Designing an antibody Fv against cobaltochelatase subunit CobS

This site on the cobaltochelatase subunit CobS mixes charged side chains with aromatic and aliphatic ones, spread over helices and loops. A binder has to cover the nonpolar patches while compensating each polar group it shields from water. All the structures and effects described here are computational predictions of the binding interface, not measurements.

Target sequence: MIKVAALTRKGFIAGDISSVMSPRTVIHWAENSQIFKDVGYSFRVTFLNKCDDVEKNTIAEYYQRCFGEDLPESLINIQI

Starting Fv: VH: QVQLQESGAEVMKPGASVKISCKATGYTFTDHDMEWVKQRPGHGLEWIGEIITVVGRTYYNEKFKGKATFTADTSSNTAYMQLSSLTSEDSAVYYCARDHHVLDYWGQGTTLTVSS VL: DIELTQSPATLSVTPGDSVSLSCRASQSVESFLHWYQQKSHESPRLLIKYAKVLQSGIPSRFSGSGSGTDFTLSINSVETEDFGMYFCQQDYATPITFGGGTKLEIK

Here is the predicted structure of the unmutated complex.
């Protein structure tokens, strides 16, 4: 989780994205992961869903780079 | 255009409950959290809490636990805040605001007056 | 709770003046500080996000600076539509908190 937050900061400074994961958001992500028993789903509902649409693929790749797995396909439909 | 339309002004007696609505248009309601903010003269802006609309998970400022309850109706794209056991301290303007990692769009505000 | 202290409480200026508004946090909020404008009888409007980034649609005479605990909102050449209240807000930690505000008024 902390590595993903660091990647969002780097992406923001580089101008690639317009959102940064705060310590408050990291705590919410951790709490939701315990509730939903799914770290990827919790990342989507806590952070990714409310990012700009054009940036979502880039931000999803930050997650994949840190966790070594794709985000669950069912979570893509949450964005509608 | 993103718009948040709140319900109209309310005049209530102490001890009553009130439910304020916030109808969202112009964006995917379930993609964004909804925030609630209280404003009184001399007390500035106070964060009440938030709801993750897609799953209904809520976060409350400790100051408002037991006072405020959030719900969301994804079929009508409407968020609700219920305030219980009203006192004169609850007289304020209440805003809903969309969370796009920052509060980028706000409702017009709902004025609540609690008087005997 | 992270306290945000805004100063001055009131600024009286003439249109065309340049001004700076201060927001000071009781502990570091890094860059997770945002600025809002609220005109009389209106809801707040987002001006600056992440201390320095101008929100889309906001005039370039507005700018933000700072990080950690000390933040500044600057207005270069104040216009008549700029009078009103200005609030800083942090979302670094729960609860989200706002500053007490600075009133910008016509001299």
């Amino acid at each position: 989780m902390i590595k993903v937050a660091a990647l969002t900061r780097k992406g923001f400074i580089a101008g690639d994205i317009s959102s940064v994961m705060s310590p408050r958001t990291v705590i919410h992500w951790a709490e939701n992961s315990q509730i939903f028993k799914d770290v990827g789903y919790s990342f989507r509902v806590t952070f990714l869903n409310k990012c700009d649409d054009v940036e979502k693929n880039t931000i999803a790749e930050y997650y994949q780079r840190c966790f070594g797995e794709d985000l669950p396909e069912s979570l893509i439909n949450i964005q509608i | 255009q993103v718009q948040l339309q709140e319900s109209g002004a309310e005049v209530m007696k102490p001890g009553a409950s009130v439910k304020i609505s916030c109808k969202a248009t112009g964006y995917t309601f379930t993609d964004h959290d909804m925030e609630w903010v209280k404003q009184r003269p001399g007390h500035g802006l106070e964060w009440i809490g938030e709801i993750i609309t897609v799953v209904g998970r809520t976060y409350y400022n400790e100051k408002f636990k037991g006072k405020a309850t959030f719900t969301a109706d994804t079929s009508s794209n409407t968020a609700y805040m219920q305030l219980s056991s009203l006192t004169s301290e609850d007289s304020a303007v209440y805003y809903c605001a969309r969370d796009h990692h920052v509060l980028d769009y706000w409702g017009q505000g709902t004025t609540l007056t609690v008087s005997s | 709770d992270i306290e945000l202290t805004q100063s001055p409480a009131t600024l009286s200026v003439t249109p065309g003046d340049s001004v700076s508004l201060s927001c000071r946090a009781s502990q570091s909020v890094e860059s997770f500080l945002h600025w809002y404008q609220q005109k009389s009888h209106e809801s707040p409007r987002l001006l600056i996000k992440y201390a320095k980034v101008l929100q889309s649609g906001i005039p370039s005479r507005f700018s933000g600076s700072g990080s950690g605990t000390d933040f500044t909102l600057s207005i270069n050449s104040v216009e008549t539509e700029d009078f009103g209240m200005y609030f800083c807000q942090q979302d670094y930690a729960t609860p989200i908190t706002f500053g007490g505000g600075t009133k910008l008024e016509i001299k």

Binder residues are marked HC for the heavy chain or LC for the light chain and are numbered sequentially along each chain. Unmarked residues belong to the target. Each trial is compared with the working design, the best one found up to that point.

1. What does HC His101→Asn do in CDR-H3? It is predicted to be tolerated, and the working design stays the same. The histidine lies against Ser19, Phe47, Lys50 and Cys51 and hydrogen-bonds to the Phe47 backbone. Asparagine gives up that bond and the Cys51 contact but keeps the other three neighbors and bonds to Ser19. One polar contact seems to stand in for another.

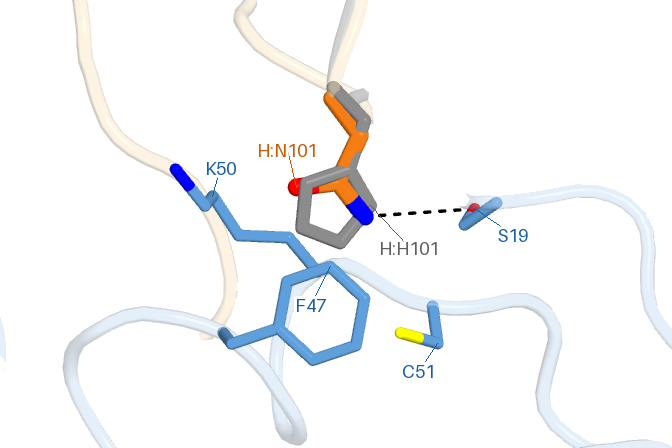
HC His101→Asn beside Ser19, Phe47, Lys50 and Cys51, with the old side chain in gray, the new one in orange and target residues in blue. Throughout, dashed lines are the polar contacts of just the one model drawn; the text counts only contacts that most of the models share.

2. How does the Fv fare with HC Asp99→Ser/HC His100→Glu/LC Thr94→Val? Predicted affinity falls sharply, and the set is dropped. In CDR-H3, HC Asp99 forms a salt bridge with Lys50, while HC His100 hydrogen-bonds to Asp52 and the Lys50 backbone. In CDR-L3, LC Thr94 bonds to Arg24. The variant cannot be placed reliably on the target, so its contacts are unknown. Removing partners of two positive residues while putting an acid near Asp52 could be costly, but no single change can be blamed.

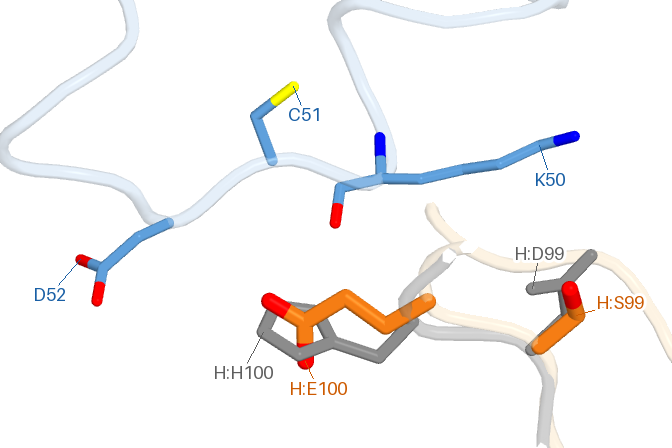
HC Asp99→Ser/HC His100→Glu with Lys50, Cys51 and Asp52.

3. What follows from LC Ile96→Tyr in CDR-L3? This change is predicted to impair binding and is not kept. Isoleucine rests against Arg24, and tyrosine keeps that contact while adding a hydrogen bond. Elsewhere, however, HC Asp99 loses its close packing with Lys50. The large ring may shift the neighboring loops at a cost greater than the new bond repays.

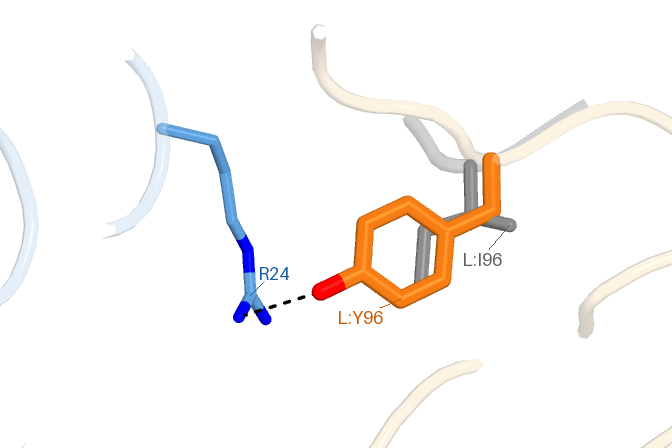
LC Ile96→Tyr next to Arg24.

4. How does LC Thr94→Asp affect the same loop? Predicted affinity rises, and this variant becomes the working design. Threonine offers Arg24 a hydrogen bond. Aspartate sits against the arginine, forms a salt bridge with it and also hydrogen-bonds to His28. A short carboxylate probably suits this spot because it complements the positive charge and reaches a second helical residue as well.

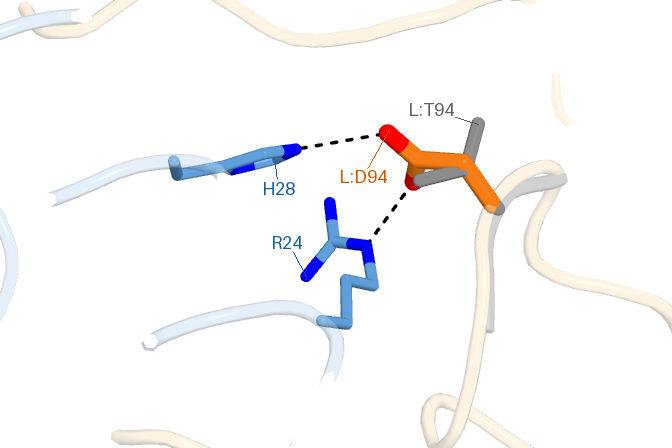
LC Thr94→Asp with Arg24 and His28.

5. What is the effect of LC Asp91→Asn, also in CDR-L3? The modelled interface is about as good as before, so the aspartate stays. Both side chains only graze Ser22 and Arg24. This acid forms no salt bridge with the arginine, which may be why removing its charge matters so little.

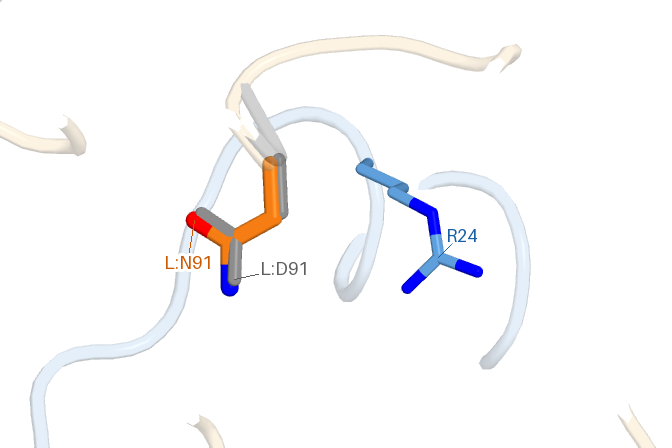
LC Asp91→Asn near Arg24.

6. What comes of HC Tyr59→His/HC His100→Leu/LC Asp91→Gln? The modelled interface deteriorates, and none of the three is kept. In CDR-H2, histidine retains the tyrosine's contact with His28 but loses its hydrogen bond to Asn32. Leucine cannot make the bonds from HC His100 to Lys50 and Asp52, and hardly reaches the lysine. LC Gln91 gains a backbone-mediated bond with Ser22. Meanwhile HC Asp31 loses its backbone bond to Lys50, and HC His32 and HC Asp99 no longer pack against that residue. A looser hold on Lys50 is a plausible cause, though the changes are not separated.

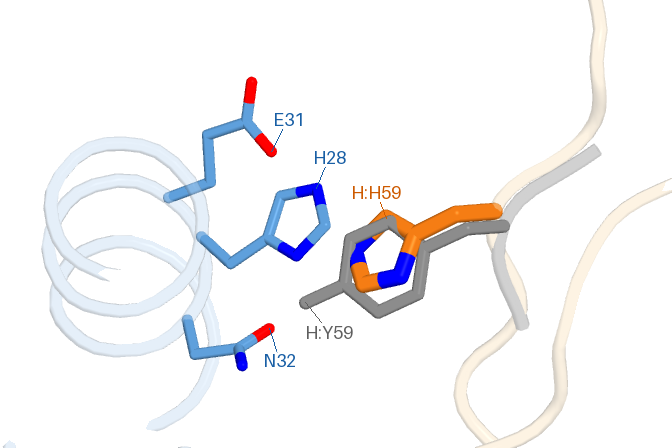
HC Tyr59→His with His28, Glu31 and Asn32.

7. Does HC Asp31→Ser in CDR-H1 alter the prediction? Predicted affinity holds about level, and the change is not adopted. Aspartate forms a salt bridge with Lys56 but also sits near the like charge of Asp53. Serine removes both the attraction and the repulsion, which may roughly cancel. The backbone-to-backbone hydrogen bond with Lys50 survives, as it needs no particular side chain.

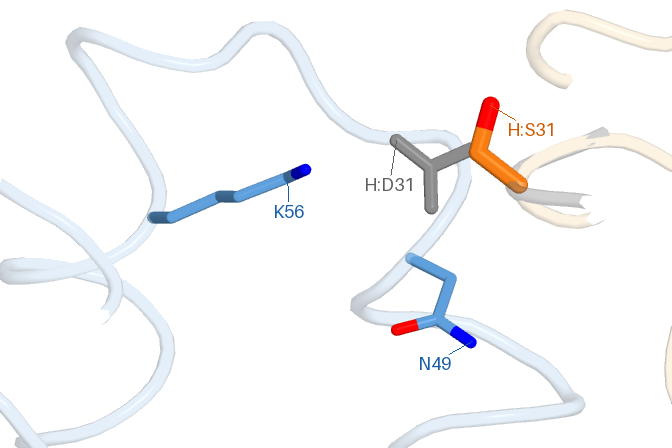
HC Asp31→Ser with Asn49 and Lys56.

8. What about HC Thr30→Tyr, one position earlier? It is predicted to be tolerated, without displacing the working design. Threonine just brushes Asn49, and tyrosine finds no lasting contact with the target. The position appears to lie at the rim, where a larger side chain has little to cover.

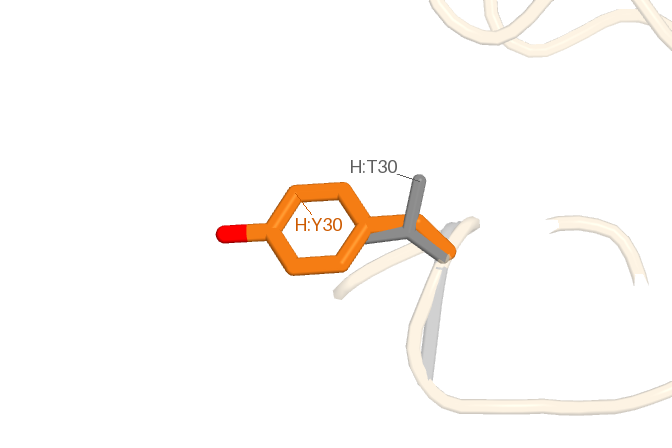
HC Thr30→Tyr, with no target residue close enough to be drawn.

9. How does LC Ile96→Asn turn out? Predicted binding is essentially unchanged, and isoleucine remains. Asparagine trades nonpolar contact with Arg24 for a hydrogen bond to it. Arginine has both a hydrocarbon stretch and a polar tip, so either kind of contact may serve about equally well.

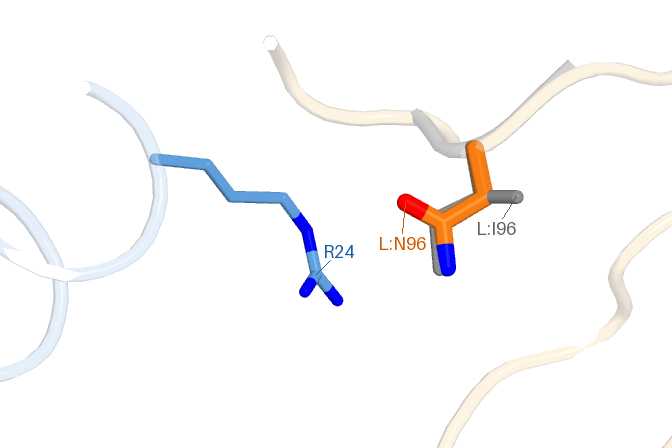
LC Ile96→Asn beside Arg24.

10. And LC Ile96→Leu? The modelled interface neither improves nor deteriorates appreciably, so the working design stands. Leucine leans on Arg24 just as isoleucine does. Together with asparagine and tyrosine, this suggests that the position is flexible about polarity and branching but has limited room.

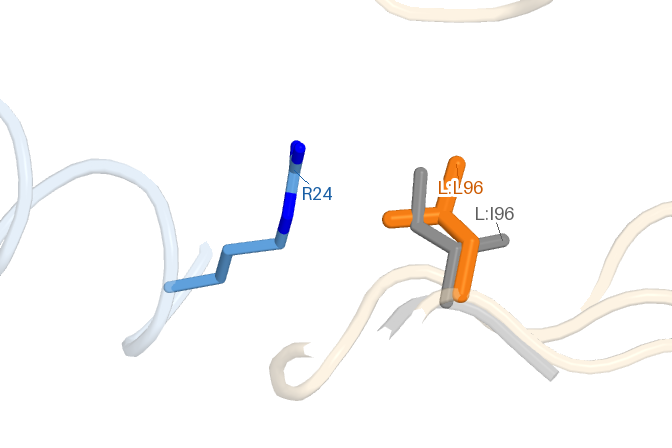
LC Ile96→Leu beside Arg24.

11. What happens with LC Asp94→Tyr? It is predicted to be severely damaging, and the aspartate is retained. The change removes the carboxylate that pairs with Arg24 and bonds to His28, and no dependable binding arrangement emerges for the variant. Lost charge is probably not the whole explanation, since the starting design manages with a neutral threonine here. The ring may also be too large for the space.

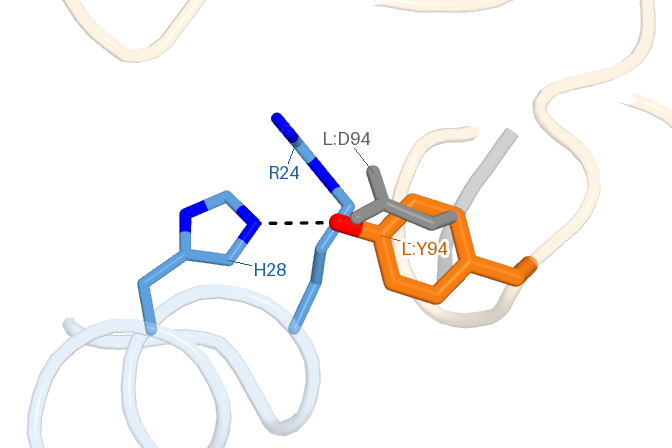
LC Asp94→Tyr with Arg24 and His28.

12. What does LC Ser31→Asp do in CDR-L1? The change is predicted to improve binding and joins the working design. Serine makes no consistent contact with the target, whereas aspartate forms a salt bridge with Arg9. The likely benefit is a new charge pair gained without giving up a contact at this position. In the starting design, the neighboring LC Glu30 is this arginine's partner.

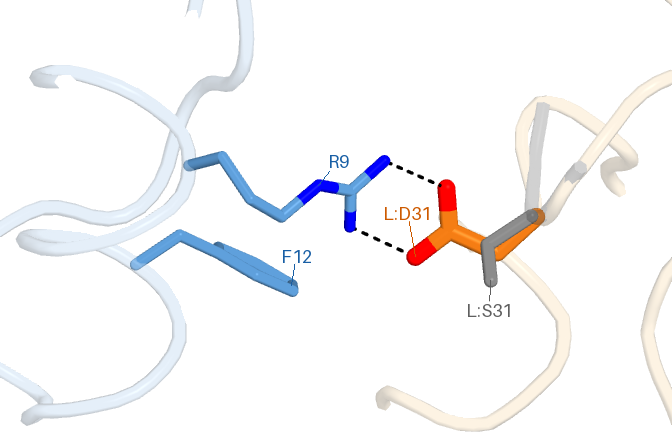
LC Ser31→Asp with Arg9 and Phe12.

13. How does the Fv respond to HC Arg57→Gln in CDR-H2? Predicted affinity stays much the same, and the arginine is left in place. In the working design it forms a salt bridge with Glu31, hydrogen-bonds to Asn32 and lies against Ile35. Glutamine only skims Asn32, Ile35 and Phe36. The contacts do not explain why so much can be lost at so little cost.

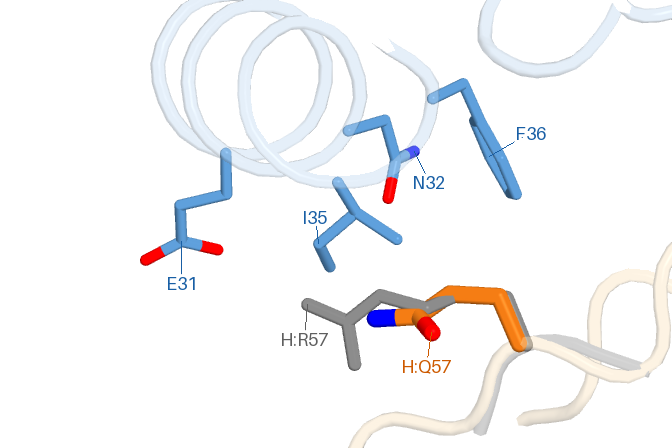
HC Arg57→Gln with Glu31, Asn32, Ile35 and Phe36.

14. What results from HC Asp33→Ser/HC Val55→Asn/HC His100→Ser? Predicted affinity increases, and all three changes are carried forward. In CDR-H1, serine replaces the aspartate's salt bridge and packing with a hydrogen bond to Lys50. The lysine gains a salt bridge with HC Glu50, already a partner of Arg24. In CDR-H2, valine lies against Phe36 and Tyr41, while asparagine keeps the Phe36 contact and hydrogen-bonds to Tyr41. HC Ser100 gives up the histidine's contacts with Cys51 and Asp52 and its bond to the Lys50 backbone, barely reaching Ser19 and Lys50. The rearranged partners of Lys50 or the new Tyr41 bond could account for the gain, but the credit belongs to the set.

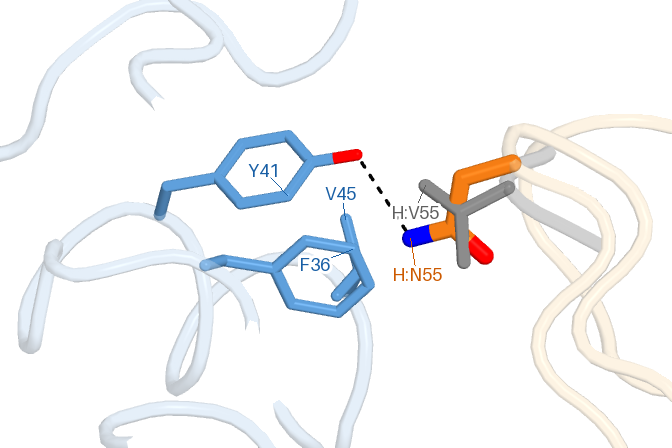
HC Val55→Asn with Phe36, Tyr41 and Val45.

15. How does HC His101→Asn behave in this new setting? Once again it is predicted to be tolerated, and histidine stays. Asparagine still lies against Ser19, Phe47 and Lys50 and loses both the Cys51 contact and the bond to the Phe47 backbone. This time it makes no bond to Ser19, though LC Asp91 gains a backbone-mediated one with Ser22. The packing common to both trials may therefore matter more than any particular hydrogen bond.

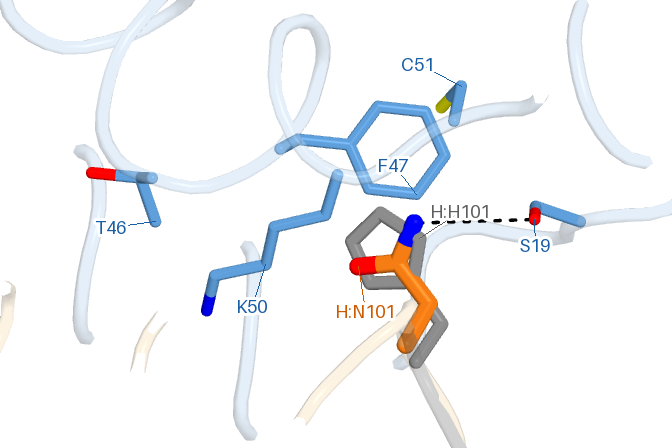
HC His101→Asn among Ser19, Thr46, Phe47, Lys50 and Cys51.

16. What does LC Asp91→Asn do in the current working design? Predicted binding hardly moves, and the change is set aside. Either residue makes only glancing contact with Ser22 and Arg24. HC Asp99 loses its packing with Lys50, and HC His101 its packing with Cys51, without evident penalty. Since the first of these losses also occurs in trial 3, it is unlikely to explain that result alone.

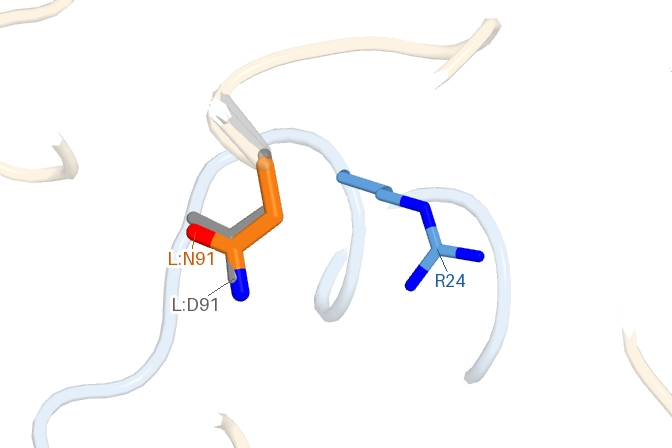
LC Asp91→Asn near Arg24.

17. What is the outcome of HC His101→Gly/LC Phe32→Asn/LC Asp94→Ser? Predicted affinity decreases steeply, and the working design is kept as it is. Glycine leaves the histidine's site empty, with only a slight touch on Lys50. In CDR-L1, phenylalanine covers Val20, Met21, Ser22 and Pro23, whereas asparagine merely brushes Val20 and Ser22. LC Ser94 still lies against Arg24 but lacks the salt bridge and the His28 bond. HC Asp31 also loses its bond to Lys50 and moves away from Lys56 and Asp53, while LC Asp91 gains a backbone-mediated bond with Ser22. Weakening three regions at once probably explains the fall, although their shares are unknown.

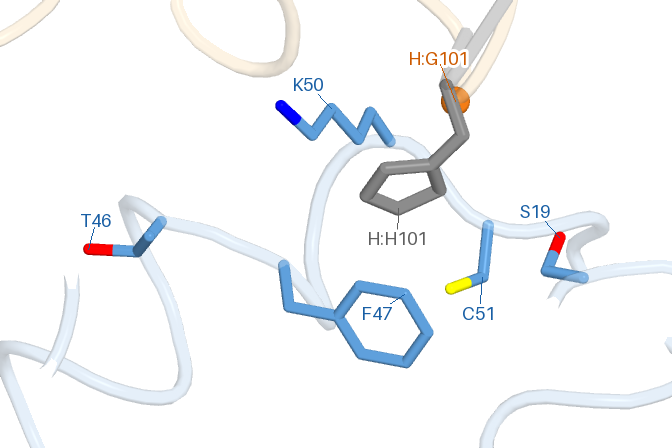
HC His101→Gly among Ser19, Thr46, Phe47, Lys50 and Cys51.

The best design overall is the one from trial 14, which carries HC Asp33→Ser/HC Val55→Asn/HC His100→Ser/LC Ser31→Asp/LC Thr94→Asp. It is predicted to bind far better than the starting Fv, and its interface is modelled with confidence.

Final Fv: VH: QVQLQESGAEVMKPGASVKISCKATGYTFTDHSMEWVKQRPGHGLEWIGEIITVNGRTYYNEKFKGKATFTADTSSNTAYMQLSSLTSEDSAVYYCARDSHVLDYWGQGTTLTVSS VL: DIELTQSPATLSVTPGDSVSLSCRASQSVEDFLHWYQQKSHESPRLLIKYAKVLQSGIPSRFSGSGSGTDFTLSINSVETEDFGMYFCQQDYADPITFGGGTKLEIK

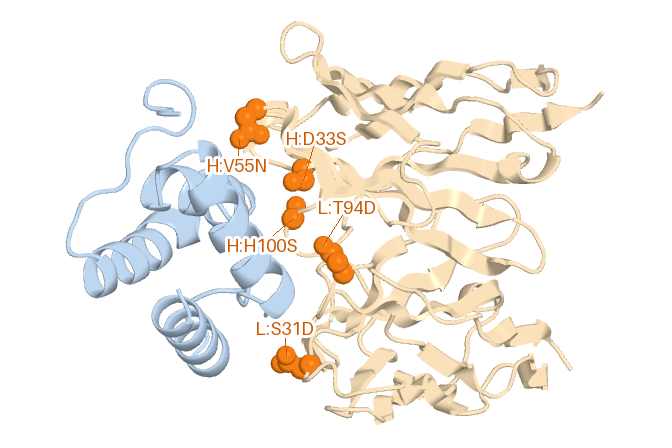
The whole final complex, with the target in pale blue, the binder in pale orange and the side chains that differ from the start as orange spheres.

The predictions most clearly favor short acidic side chains facing the target's two arginines: LC Asp94 for Arg24 and His28, and LC Asp31 for Arg9. Each is advantageous as a single change in the models. Lys50 is the other charged hub, held by salt bridges from HC Glu50 and HC Asp99 and a hydrogen bond from HC Ser33. HC Ser33, HC Ser100 and the Tyr41-bonding HC Asn55 are supported only as a group.

Around these charges, the favored designs fill the site by Ser19, Phe47 and Lys50 with histidine or asparagine at HC 101. They also keep aromatic cover on the loop leading to Pro23, through LC Phe32, LC Tyr50 and LC Tyr92, and on His28 through HC Tyr59, although none of these rings is tested alone. A medium-sized side chain, polar or nonpolar, suits LC 96, while HC 30, HC 31, HC 57 and LC 91 accept the single changes tried with little effect. The predictions argue against tyrosine at LC 94 or LC 96, and against stripping contacts from Arg24 and Lys50 at the same time.